# Side-chain swaps in a minibinder for a peptidase A2 domain-containing protein

The target was a peptidase A2 domain-containing protein from the Terrabacteria group: MGTFHITLAVGDPQGESYVPVEALVDTGATYTMLPASMLQNLGVVPHDRAEFELADGNVAEMDIGRTWVRIDGRSEIVPIIFGEEGTTALLGAVTLEIFRLGVDLVRQELIPVRGLVMASGEHRYRLMQPSV

The starting binder, and first baseline, was: MSVFDKIAEFFRNYKALSQQERIAAFQEIQQDLREAKREAGGAGELKKELKALFEELEEKYPELKKAQRVYMEDFLDALQ

All structures and outcomes described here were predicted by a structural model and, though plausible, have not been verified by measurement.

## Helices 1 and 2, near target Y18 and E22

Benchmarked against the baseline, the Q30->R design ranked far lower for predicted binding. Binder Q30, on helix 2, had only grazed target Y18, yet with the longer, positively charged arginine no reliable complex emerged. So faint a contact did not explain the loss.

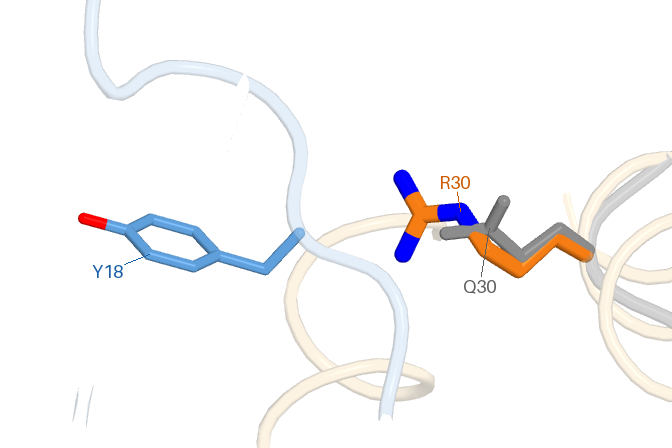
Q30->R laid onto the baseline pose beside target Y18, with the old side chain gray, the new one orange and the target residue blue. Here and below, any dashes link polar atoms that lie close in one sampled model; the description keeps to bonds found in a majority of the models.

Against the target, Y14->G made for a much worse predicted binder. On helix 1, binder Y14 had rested against target E22 and hydrogen-bonded to it, and without it the binder could not be placed with confidence. Glycine has no side chain and tends to loosen helices, so either effect may have contributed.

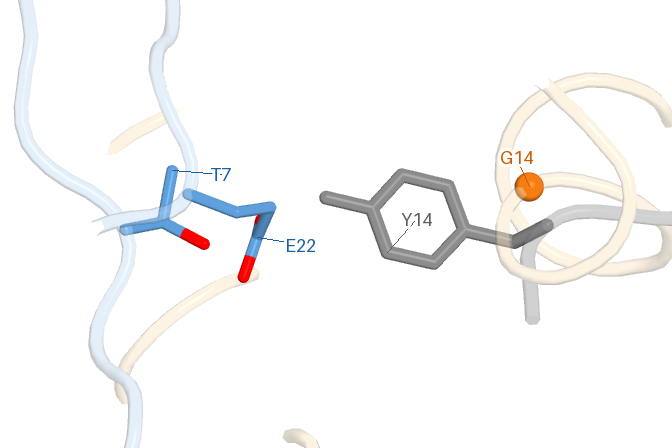
Y14->G, with target T7 and E22.

Edited by R22->K, the binder was predicted to bind much more strongly, and this design became the baseline. Binder R22, on helix 2, had hardly met target E22, whereas lysine settled against it. Binder E73 also came to lie against target R70, already its salt-bridge partner. Since the swap preserved the positive charge, the gain probably reflected the fit of lysine's slimmer tip.

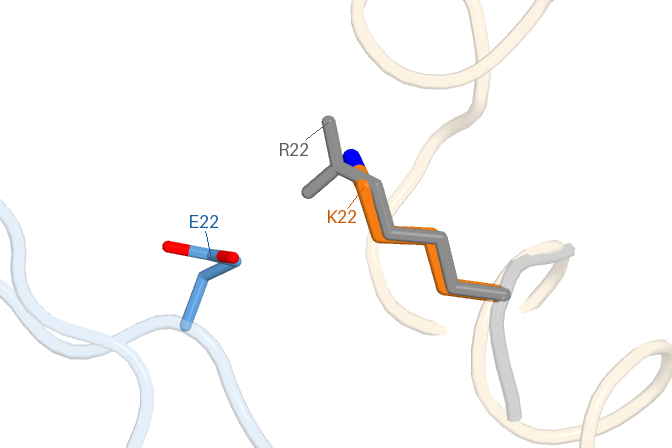
R22->K, next to target E22.

Under Y14->S/F26->E/E73->L, predicted affinity fell steeply, and no dependable pose remained. In the baseline, binder Y14 had engaged target E22, binder F26 on helix 2 had covered target V19 and P20, and binder E73 on helix 4 had paired with target R70. A charge facing the nonpolar valine and proline was plausibly costly, but its effect could not be separated from the other swaps.

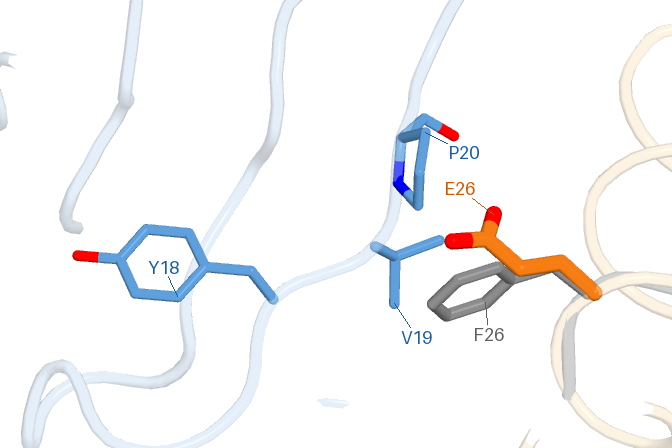
F26->E laid onto the baseline pose, with target Y18, V19 and P20.

## Helix 4, near target T7 and R70

As a variant of the baseline, Y71->R/E73->S/D74->I was a weaker predicted binder. Binder Y71 had lain on target P20, while binder E73 and D74 had formed salt bridges with target R70. The design adopted a different pose, in which its R71 met target V94 and paired with target E97, its I74 brushed target V94 and I98, and its S73 found no lasting partner. The new contacts apparently did not make up for the old.

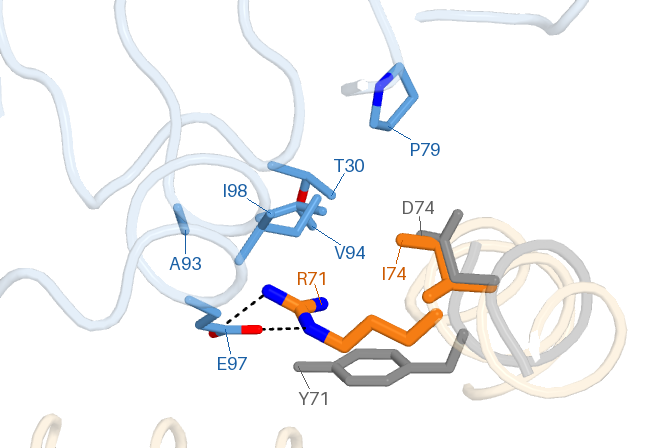
Y71->R/D74->I, with the old binder laid onto the new pose near target V94, E97 and I98.

Compared with the baseline, the A67->S design ranked lower for predicted binding. Binder A67 had sat against target T7, and serine formed a hydrogen bond there instead. A hydroxyl must give up water to enter an interface, and in this setting the bond may not have repaid that cost.

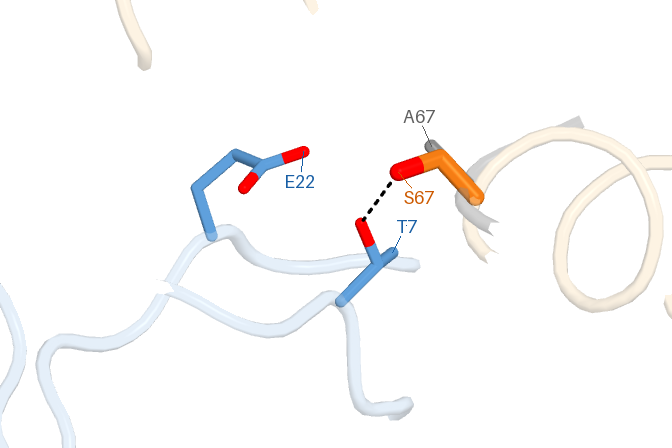
A67->S, with target T7 and E22.

## Along helix 2 and its neighbours

Y14->S/Q30->W/E73->A made for a far poorer binder in the model, with no trustworthy placement on the target. The swaps removed the binder's ring beside target E22 and one of its acids facing target R70, and put a bulky indole where glutamine had skimmed target Y18. Losing the ring fitted the earlier results at binder position 14, although any of the swaps could have contributed.

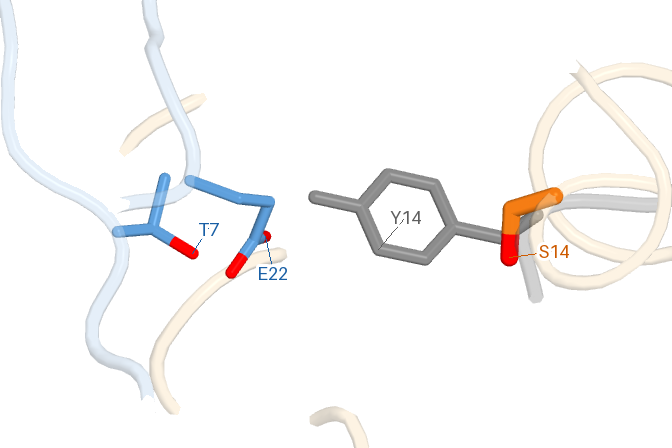
Y14->S laid onto the baseline pose, with target T7 and E22.

When Q30->R was tried again, now on the baseline carrying K22, the binder was expected to bind much less strongly. As before, a light touch on target Y18 gave way to an uncertain complex. The benefit of binder K22 evidently could not offset arginine here.

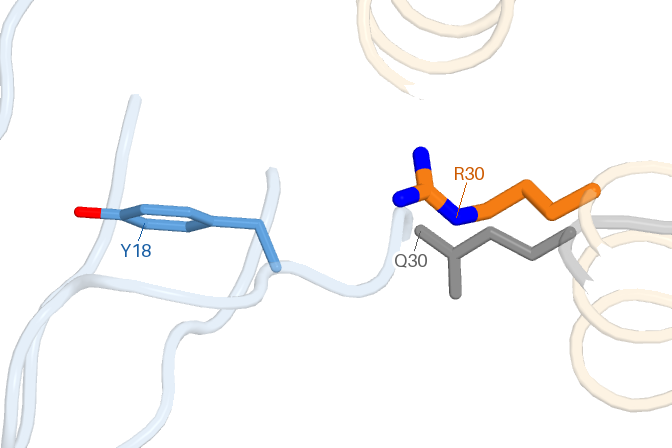
Q30->R, beside target Y18.

Under Q19->F, computed affinity dropped sharply. Binder Q19 had nestled against target V21 and E22 and hydrogen-bonded to the latter's backbone. Phenylalanine is bulkier and its side chain cannot make that bond, which may be why no convincing pose was found.

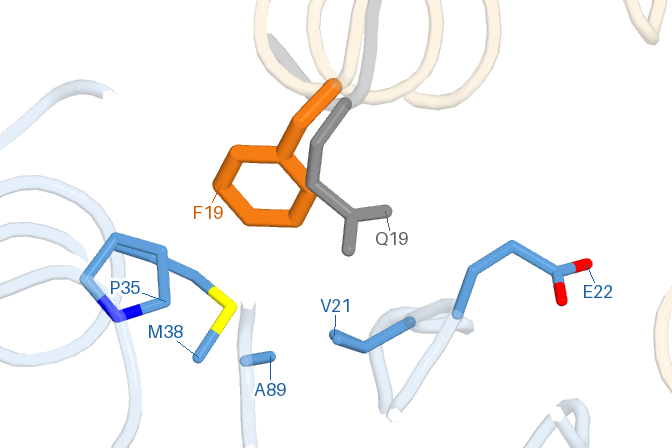
Q19->F laid onto the baseline pose, among target V21, E22, P35, M38 and A89.

As a variant of the baseline, Q19->M/K66->F/A67->L was a much weaker predicted binder, again without a reliable pose. Methionine could not reproduce the bond to the backbone of target E22, phenylalanine removed the charge that had paired with target E109, and leucine added bulk beside target T7. The design did not reveal which mattered most.

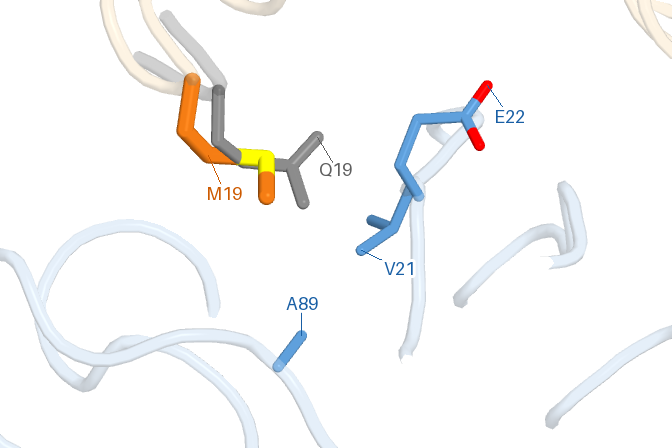
Q19->M laid onto the baseline pose, with target V21, E22 and A89.

Benchmarked against the baseline, F26->W ranked far lower for modelled binding. Tryptophan still covered target V19 and P20, but binder E73 and D74 lost their salt bridges to target R70. The larger ring may have shifted how helix 4 met the target, keeping its own contacts at the expense of others.

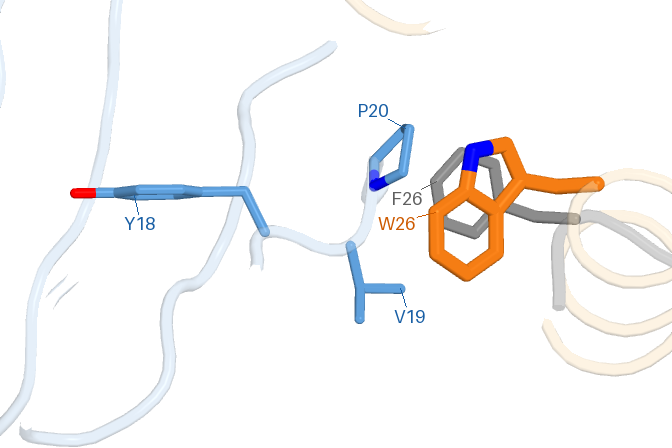
F26->W, with target Y18, V19 and P20.

## The surface around target P20 and R70

Against the target, Y14->F/A67->S/D74->L made for a better predicted binder, and all three swaps entered the baseline. Binder F14 stayed against target E22 without the hydrogen bond, while binder S67 bonded to target T7. Binder position 74 traded its salt bridge for nonpolar contact with target Y18 and P20. Target R70 now paired with binder D77 and released binder E73. Meanwhile, binder Y71 reached target T7, and binder V70 left target P20.

Because A67->S alone had been unfavorable, the gain presumably came from the other swaps or from the combination. The result also suggested that the hydroxyl at binder position 14 was dispensable.

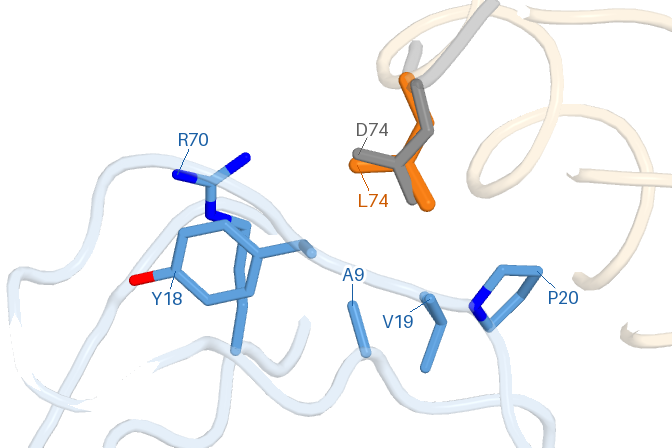
D74->L, with target A9, Y18, V19, P20 and R70.

Edited by Q20->R/V70->N/L74->E, the binder was predicted to hold the target far less strongly. Binder Q20's hydrogen bond to target E85 dwindled to a glancing contact, binder N70 remained on target T7, and binder E74 lay against target A9, P20 and R70, forming a salt bridge with the last.

Elsewhere, binder Q27, Q30 and R34 gained contacts with target V19, Y18 and S17, respectively. However, binder F14 and K22 left target E22, and binder K66 lost target E109. The binder seemed to have tilted away from useful contacts, though no single swap could be blamed.

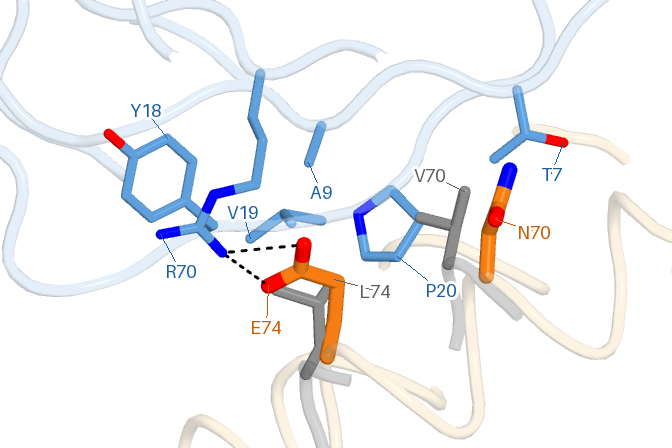
L74->E/V70->N, with target T7, A9, Y18, P20 and R70.

## Helix 1 and the start of helix 2

Under F10->L, predicted affinity moved upward, and the swap joined the baseline. Neither residue at this helix 1 position kept a steady contact with the target, so the contacts offered no explanation. Leucine may have altered how the binder's own helices fitted together.

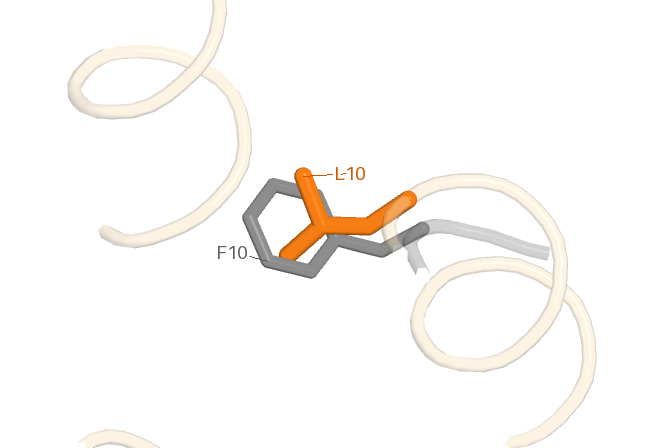
F10->L, with no target residue close enough to be drawn.

As a variant of this baseline, Q20->R was predicted to be about equally effective, and it was not kept. Binder Q20, on helix 2, had only brushed target S37 and E85, whereas arginine formed a salt bridge with that glutamate. Competition from water and the cost of ordering a long side chain may have cancelled the attraction. This hinted that the earlier triple swap containing Q20->R had suffered mainly from its helix 4 changes, although the baselines differed.

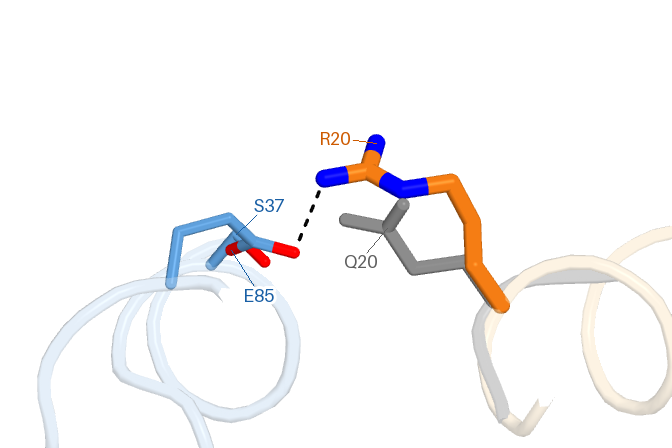
Q20->R, with target S37 and E85.

Set against the baseline, the Q19->V design ranked lower for predicted binding. The short, branched valine made only faint contact with target V21, E22 and P35, giving up glutamine's close fit and its bond to the target backbone. Binder D77 also lost its salt bridge to target R70. As with the other replacements here, the missing amide was a plausible cause.

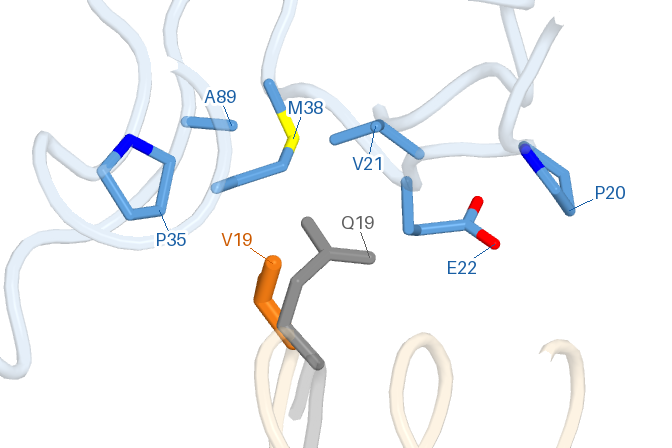
Q19->V, with target V21, E22 and P35 and their neighbours.

F14->G/Q19->I/L74->A made for a far worse predicted binder. Binder G14 had no stable partner, and binder K22 slipped off target E22. Binder I19 lay against target V21 and P35 but lacked the backbone bond. Where binder L74 had spanned target A9, Y18 and P20, alanine reached only the proline, which binder V70 also regained. These losses probably added up, but their shares were unknown.

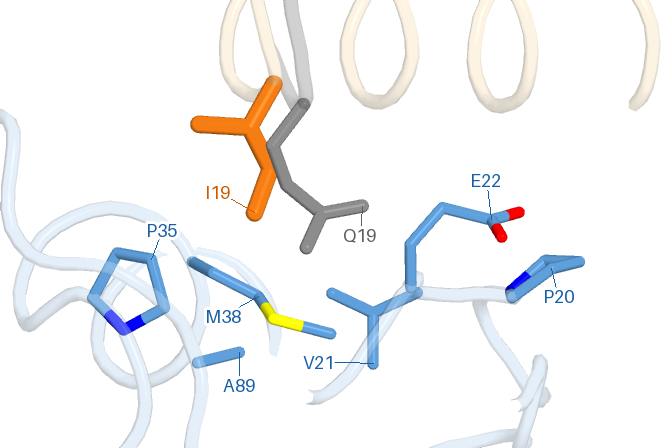
Q19->I, with target V21, E22 and P35 and their neighbours.

## What this target wants from a binder

The best design carried F10->L/Y14->F/R22->K/A67->S/D74->L. It had a confidently modelled interface and ranked far above the start for predicted binding.

Its sequence was: MSVFDKIAELFRNFKALSQQEKIAAFQEIQQDLREAKREAGGAGELKKELKALFEELEEKYPELKKSQRVYMELFLDALQ

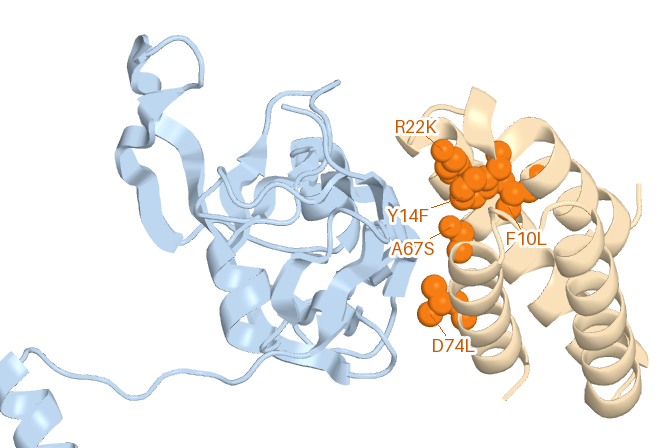
The whole final complex, with the target pale blue, the binder pale orange and the side chains that differ from the start as orange spheres.

Around target E22, the predictions favored a binder with an aromatic ring at 14, lysine over arginine at 22, and glutamine at 19 to bond with the target backbone. Over target A9 and Y18 to P20, they favored nonpolar cover from binder F26, Y71 and L74, though the last two were only varied alongside other swaps. Away from the interface, leucine was preferred to phenylalanine at binder position 10.

Binder K66 and D77 supplied opposite charges for target E109 and R70, binder I23 covered target M38, and binder S67 and V70 met target T7. That serine was retained only as part of a combination.

The predictions disfavored glycine at binder position 14, hydrophobic replacements at 19, tryptophan at 26 and arginine at 30. An added hydrogen bond or salt bridge did not by itself improve predicted binding in these designs.